Changes to a minibinder against HypA

The target was the bacterial hydrogenase maturation nickel metallochaperone HypA.

Target sequence: MHEASLMTGLMRRIEEVAAADRAVKVVGVSVRLGALSHMSAEHFTEHFEQAAAGSIAEGARLQIELSEDQTAPWAQDIVLESVEIET

Starting binder: QELFLQFFPAVKVRRKDGSVKLEYIKDYSSYYPYYDLVERLGEEELEEFVEEFVEEYKDRAGEYTTKELEEEFLRLLRERAEQ

A model of the two together, with the target as the first chain:
């Protein structure tokens, strides 16, 4: 249920950062999955590939860190750590 | 009940030549874990603080992990809010 909202937020952040740096393409994305986001790496990958299709991030390589820290301030969220771009 | 949260207002951007920059995200509604500190500062001073932080680290972002940058961000935010 929250997964669609988290993915929409993630895609917005990726596009905002890419536009700020005048990227033509996003080729890599590194994220941290909060312990309370309730997403596996496989589940995240499937949703990301669907959300990224047709976008600047289509086909981007993923690096995914799974957190087990339920007390982190970002525990319920997906944290965008870095993007790799082409100009 | 949607999550519109941003805990650290910046993202590392890695370019093809290997250089790394720090780019900030201008969504000011989202710092809820730090709500008391943010409320004490107000929106205008928070924006200034975030811009100063990103400017300080923009050319050095590759020297730090995102978690290290997040920890330093919180430390400095707390200091600013307590002054």
């Amino acid at each position: 249920m929250h997964e669609a909202s988290l993915m929409t937020g993630l895609m917005r952040r990726i596009e905002e950062v890419a536009a700020a740096d005048r990227a033509v393409k996003v080729v890599g994305v590194s994220v941290r999955l909060g312990a309370l986001s309730h997403m596996s790496a496989e589940h995240f990958t499937e949703h990301f590939e669907q959300a990224a299709a047709g976008s600047i991030a289509e086909g981007a390589r993923l690096q995914i860190e799974l957190s087990e820290d339920q007390t982190a301030p970002w525990a319920q969220d997906i944290v965008l750590e870095s993007v790799e771009i082409e100009t | 009940q949607e999550l519109f949260l941003q805990f650290f207002p910046a993202v590392k951007v890695r370019r093809k030549d290997g250089s790394v920059k720090l780019e900030y995200i201008k969504d000011y509604s989202s710092y809820y874990p730090y709500y008391d500190l943010v409320e004490r500062l107000g929106e205008e001073e928070l924006e200034e603080f975030v811009e100063e932080f990103v400017e300080e680290y923009k050319d050095r972002a590759g020297e730090y992990t995102t978690k290290e940058l997040e920890e330093e961000f919180l430390r400095l935010l707390r200091e600013r809010a307590e002054q």

All structures and effects on binding were computational predictions, and none was measured.

The first step was p.Phe7Met + p.Glu70Thr. Binder Phe7 had rested against target Pro73 and Trp74, and binder Glu70 had formed a salt bridge with target Arg32. The pair was predicted to be harmful, and the starting design stayed. The variant could not be placed reliably, possibly for want of the aromatic ring, the charge or both.

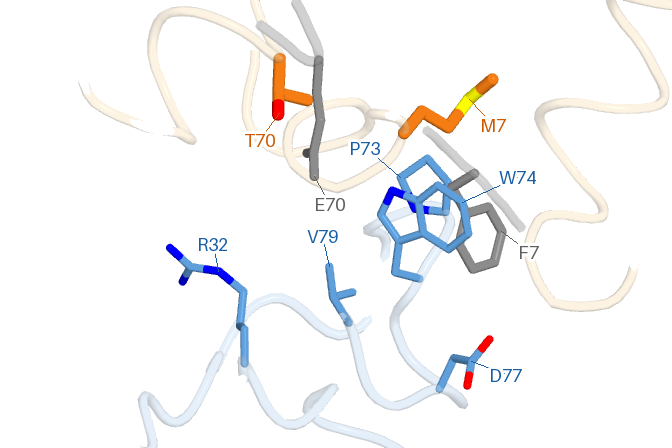
The p.Phe7Met + p.Glu70Thr sites near target Arg32, Pro73 and Trp74, with old side chains gray, new ones orange and target residues blue. Throughout, dashed lines are the polar contacts of just the one model drawn; the discussion ignores those that don't recur across predictions.

Next, p.Leu5Arg replaced a binder loop residue that had only grazed target Asp77. This was predicted to be helpful and gave the best design so far. Arg5 brushed target Asp77 and Ile78, while binder Ile25 left target Val17. A positive charge near the aspartate may have been favorable, although no salt bridge appeared at this stage.

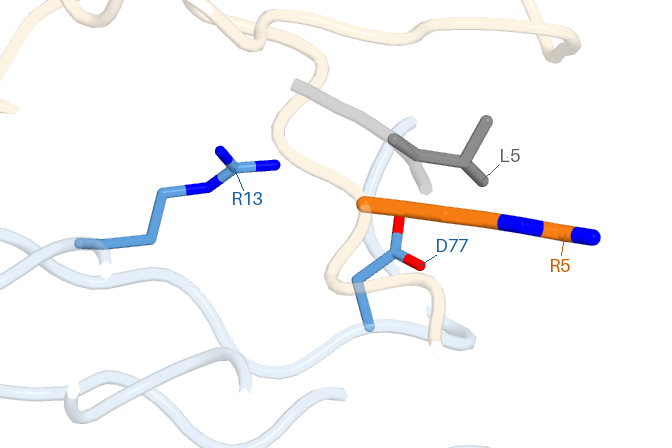
The p.Leu5Arg site with target Arg13 and Asp77.

The change p.Glu2Asp shortened a binder side chain in faint contact with target Ser5, Gly9 and Arg12. It was predicted to be harmless, with no real gain, and was not kept. Asp2 just reached target Leu6, and binder Ile25 returned to target Val17. One marginal contact seemed about as good as another.

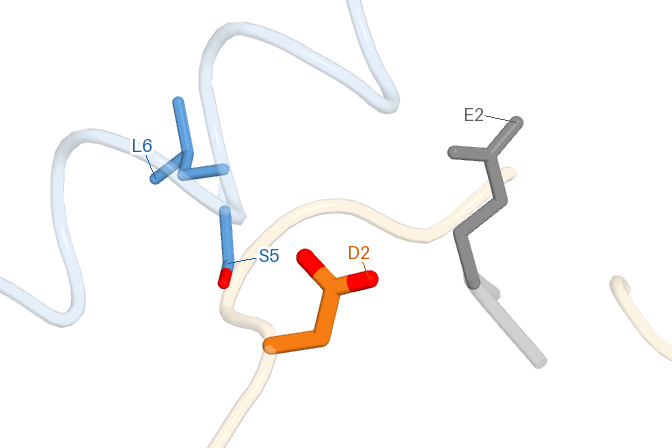
The p.Glu2Asp site with target Ser5 and Leu6, the old binder laid onto the new pose.

In p.Lys12Leu + p.Arg14Glu, both changes fell on the binder's first strand. Lys12 had made backbone hydrogen bonds with target Glu81 and Val83 and touched Ser82; Arg14 had made them with target Val83 and Ile85 and touched Glu84. The prediction was harmful, and the pair was dropped. Those contacts survived, but Glu14 now faced the like charge of target Glu84. Removing positive charge beside this acidic target strand may have been costly.

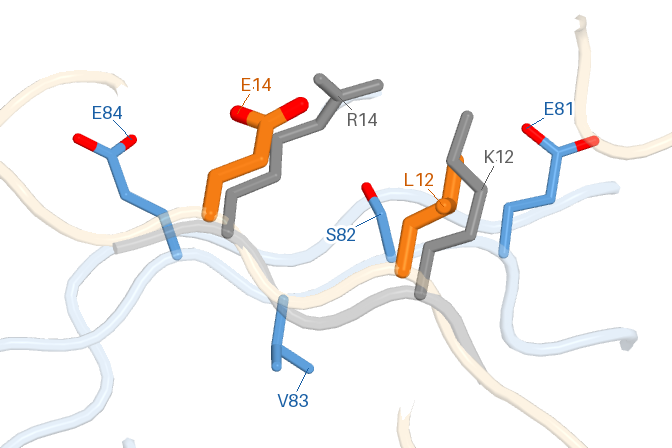
The p.Lys12Leu + p.Arg14Glu sites along target Glu81 to Glu84.

The step p.Phe4Met + p.Tyr34Phe altered two binder aromatics. Phe4 had nestled among target Leu6, Gly9, Leu10, Arg13 and Leu80, and Tyr34 had touched target Pro73. Predicted to be harmless but no better, the pair was set aside. Met4 retained only target Gly9 and Leu10, and Phe34 still met Pro73. New contacts from binder Gln6 to target Arg13 and binder Ile25 to target Val17 may have compensated, though Gln6 lost its hydrogen bond to target Leu80.

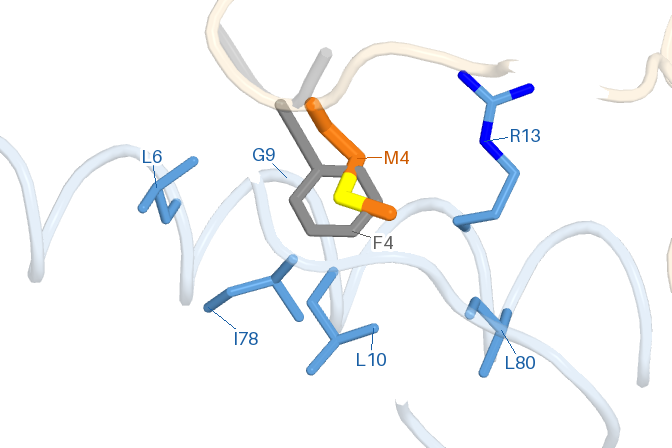
The p.Phe4Met site with target Leu6, Gly9, Leu10, Arg13 and Leu80.

Then came p.Arg14Pro + p.Glu23Lys. Binder Arg14 had paired with the backbone of target Val83 and Ile85, and binder Glu23 had touched target Val17, close to the like-charged Asp21. The combination was predicted to be very harmful and was discarded. No dependable binding position emerged. Proline lacks a backbone amide hydrogen and probably disrupted the strand pairing, although Lys23 was not tested separately.

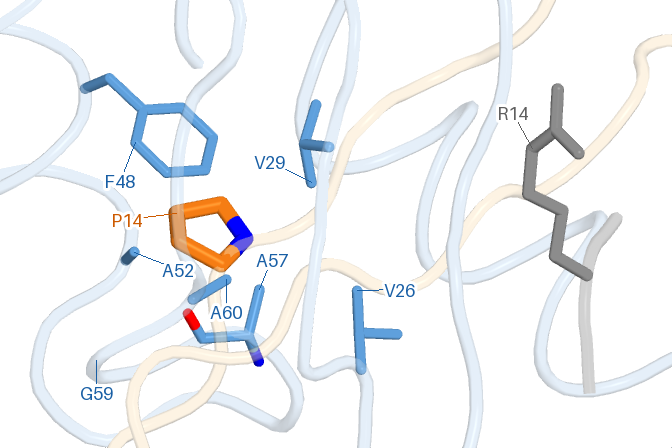
The p.Arg14Pro variant laid onto the earlier pose, with target Val26, Val29, Phe48 and Ala52 among the residues drawn.

The step p.Arg14Glu + p.Glu23Gln + p.Pro33Ile + p.Thr66Val revisited those two binder positions and added two more. Binder Pro33 had touched target Pro73, and binder Thr66 had leaned on target Glu81 and hydrogen-bonded to its backbone. Together they were predicted to be helpful, and all four were carried forward. Glu14 kept the strand pairing despite neighboring target Glu84, Ile33 stayed on target Pro73, and Val66 touched target Glu81 without the hydrogen bond. Gln23 kept target Val17 and shed the repulsion from Asp21, a plausible but unisolated source of the gain.

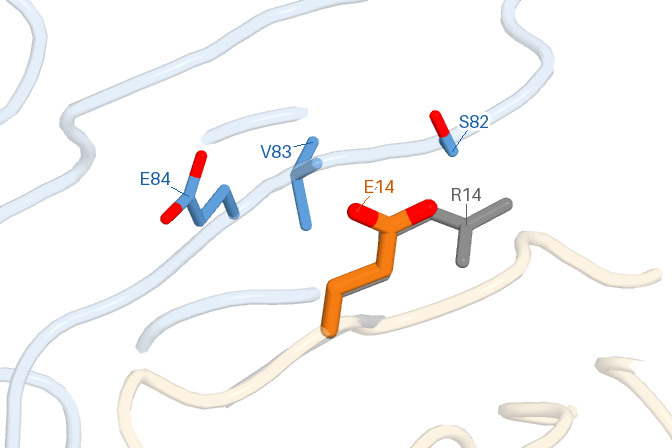
The p.Arg14Glu site with target Ser82, Val83 and Glu84.

Next, p.Lys12Leu + p.Val38Tyr changed binder Lys12, which had paired with target Glu81 and Val83, and binder Val38, a helix residue without steady target contact. This was predicted to be harmful and was not adopted. Leu12 preserved the pairing and Tyr38 made no lasting contact, so the contacts did not explain the loss. Both variants carrying Leu12 fared worse, hinting that lysine suited the acidic surroundings.

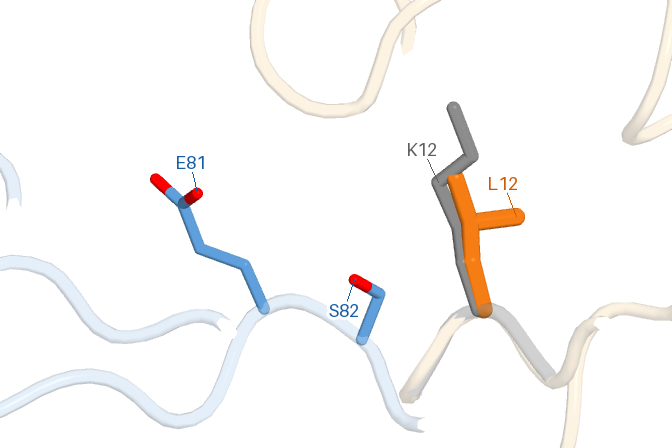
The p.Lys12Leu site with target Glu81 and Ser82.

In p.Glu2Asp + p.Tyr24Leu, neither of the old binder residues had held a steady contact with the target. The step, predicted to be helpful, became the best design so far. Asp2 now lay against target Gly9 and formed a salt bridge with Arg12, Leu24 stayed off the target, and binder Lys21 lost its bridge to target Asp21. Because p.Glu2Asp alone had made no difference earlier, any benefit from it probably depended on Leu24 or the intervening changes.

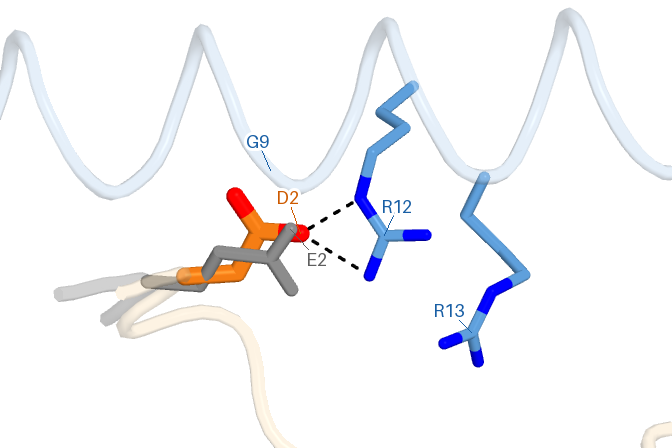
The p.Glu2Asp site with target Gly9, Arg12 and Arg13.

The pair p.Val66Ala + p.Glu70Leu lay in the binder's third helix. Val66 had touched target Glu81, and Glu70 had bridged to target Arg32 while sitting near Glu81. A very harmful effect was predicted, and neither change was kept. The complex could not be modelled with confidence. As in the first step, Glu70 had been removed, suggesting that its salt bridge mattered, though it was never changed alone.

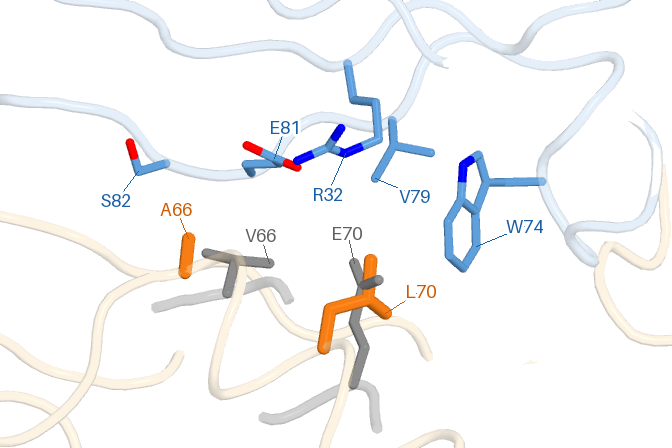
The p.Val66Ala + p.Glu70Leu sites with target Arg32, Trp74 and Glu81.

With p.Val13Phe + p.Lys67Asn, the changes fell on binder Val13, which had sat against target Val83 and Ile85, and binder Lys67, which had touched target Arg32 and bridged to Glu65. They were predicted to be very harmful and were left behind. The binder's placement became uncertain. Phenylalanine may have crowded the paired strands, and neutral asparagine could not have supplied the salt bridge.

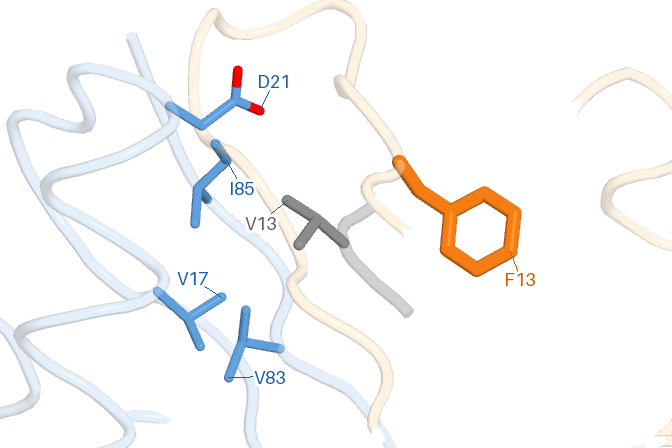
The p.Val13Phe variant laid onto the earlier pose, with target Val17, Asp21, Val83 and Ile85.

The step p.Arg5Val + p.Lys67Glu replaced two basic binder residues, Arg5 by now bridging to target Asp77 and Lys67 to target Glu65. The predicted effect was harmful, so the best design so far stood. Val5 still touched target Asp77, but Glu67 put like charge beside target Glu65. Binder Asp2 lost its bridge to target Arg12, while binder Lys21 regained one to target Asp21. Poorer charge matching was the likely cause.

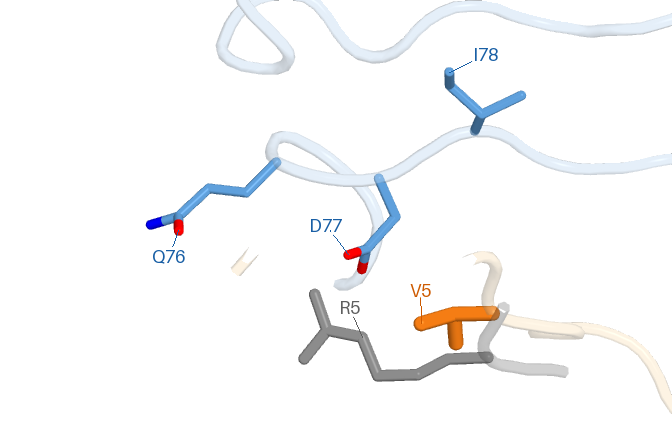
The p.Arg5Val site with target Gln76, Asp77 and Ile78.

Next was p.Phe7Met + p.Glu14Asp + p.Arg15Asp + p.Ile33Pro. In the binder, Phe7 had touched target Pro73 and Trp74, Glu14 had paired with target Val83 and Ile85, Arg15 had bridged to target Asp21 and touched Ile85, and Ile33 had skimmed target Pro73. The set was predicted to be very harmful and was rejected. No trustworthy complex resulted. Charge reversal beside target Asp21, aspartate's poor fit in strands and the loss of binder Phe7 could each have contributed.

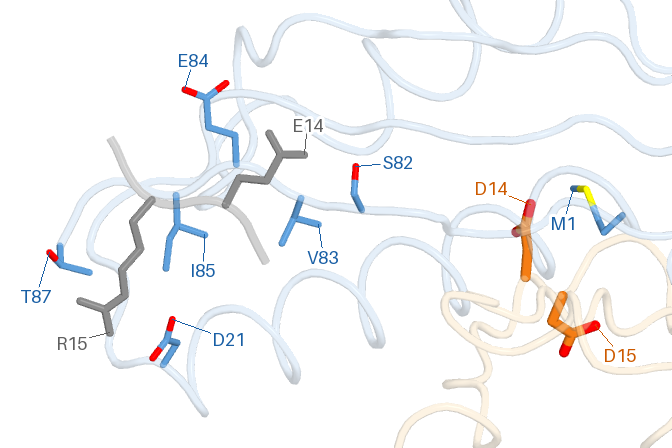
The p.Glu14Asp + p.Arg15Asp variant laid onto the earlier pose, with target Asp21, Val83, Glu84 and Ile85.

In p.Tyr32Gly + p.Ile33Pro, binder Tyr32 had hydrogen-bonded to target Asp77 and the backbone of Pro73, which binder Ile33 had only skimmed. These changes were predicted to be helpful and were kept. Gly32 had no steady contact, but binder Pro33 and Tyr34 settled against target Pro73, and binder Asp27 gained a backbone hydrogen bond to target Arg13. Glycine and proline together may have let the loop sit better.

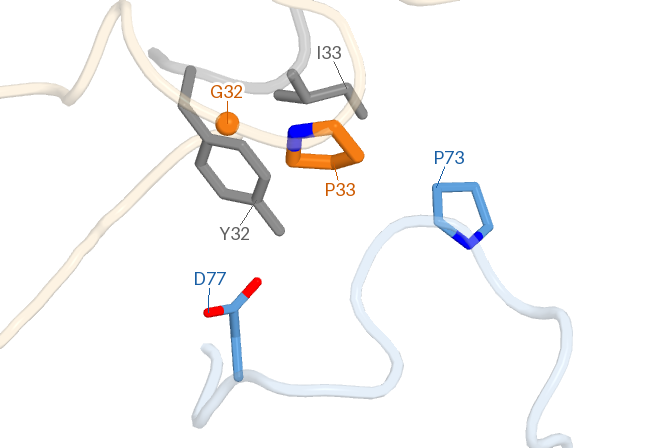
The p.Tyr32Gly + p.Ile33Pro sites with target Pro73 and Asp77.

Then came p.Lys16Ala + p.Gln23Glu. Binder Lys16 had formed a salt bridge with target Glu86, and binder Gln23 had touched target Val17 and Ala20. The prediction was very harmful, and both were dropped. Ala16 traded the bridge for backbone pairing with target Ile85, and Glu23 restored negative charge near target Asp21. Binder Asp2, Lys26 and Asp27 also lost polar contacts with target Arg13 or Glu16. Both changes plausibly worsened the charge match.

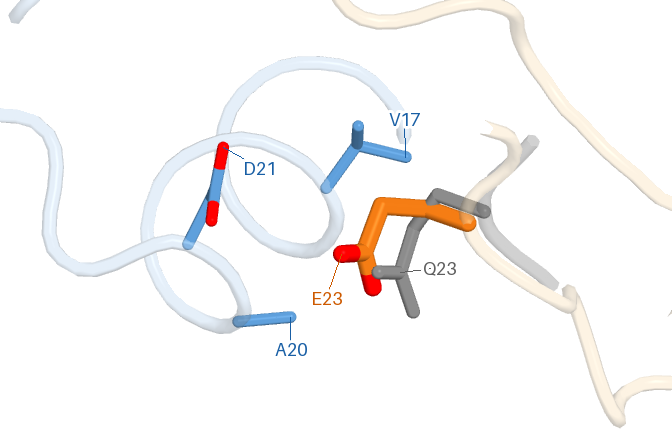
The p.Gln23Glu site with target Val17, Ala20 and Asp21.

The change p.Phe4Leu replaced the binder ring lodged among target Gly9, Leu10, Arg13 and Ile78. On its own it was predicted to be very harmful, and it was not kept. Leu4 missed target Ile78, binder Asp2 lost its bridges to target Arg12 and Arg13, and binder Leu3 lost its hydrogen bond to target Ser5. Since flexible methionine had been tolerated in an earlier design, branched leucine may have fitted poorly enough to unseat this end of the binder.

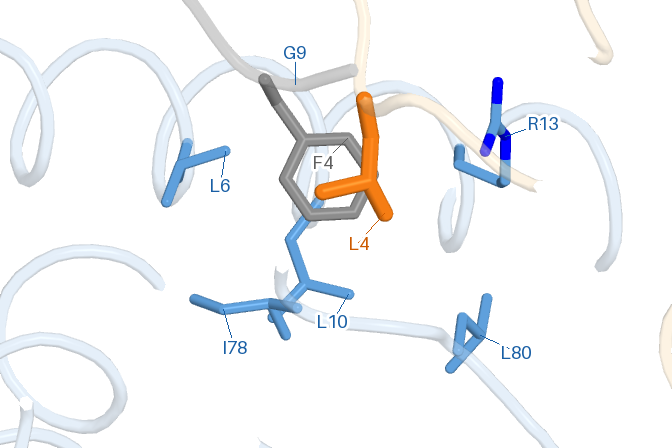
The p.Phe4Leu site with target Gly9, Leu10, Arg13 and Ile78.

The best design overall carried p.Glu2Asp + p.Leu5Arg + p.Arg14Glu + p.Glu23Gln + p.Tyr24Leu + p.Tyr32Gly + p.Thr66Val. It had a confidently modelled interface and was predicted to bind far better than the starting design.

Final binder: QDLFRQFFPAVKVERKDGSVKLQLIKDYSSYGPYYDLVERLGEEELEEFVEEFVEEYKDRAGEYTVKELEEEFLRLLRERAEQ

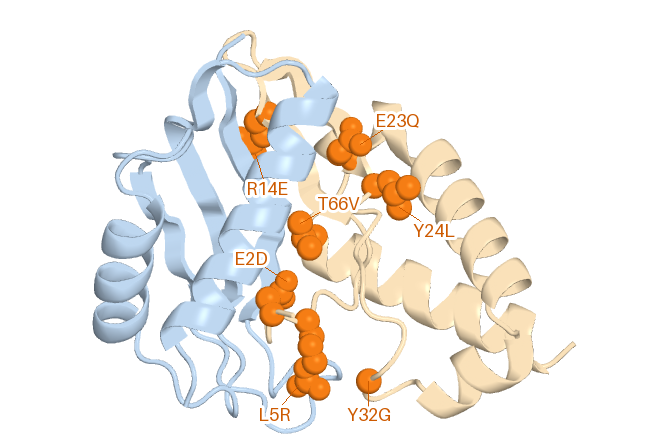
The final complex, with the target pale blue, the binder pale orange and side chains differing from the start as orange spheres.

The predictions favored a binder strand paired with target Glu81 to Ile85, with compact hydrophobic valines at binder positions 11 and 13. They also favored phenylalanine at binder position 4 against target Gly9, Leu10 and Ile78, and binder Pro33 and Tyr34 on target Pro73. Around these, the preferred design matched charges: binder Asp2 and Asp27 with target Arg12 and Arg13, binder Arg15 and Lys21 with target Asp21, binder Lys16 with target Glu86, binder Lys67 with target Glu65, and binder Glu70 with target Arg32. Arginine was preferred at binder position 5 and neutral glutamine at 23.

The clearest change to avoid in the binder was leucine at position 4. On evidence from combined changes only, the predictions also disfavored proline at 14, bulk at 13, acidic residues at 15, 23 or 67, and the loss of Phe7, Lys12, Lys16 or Glu70.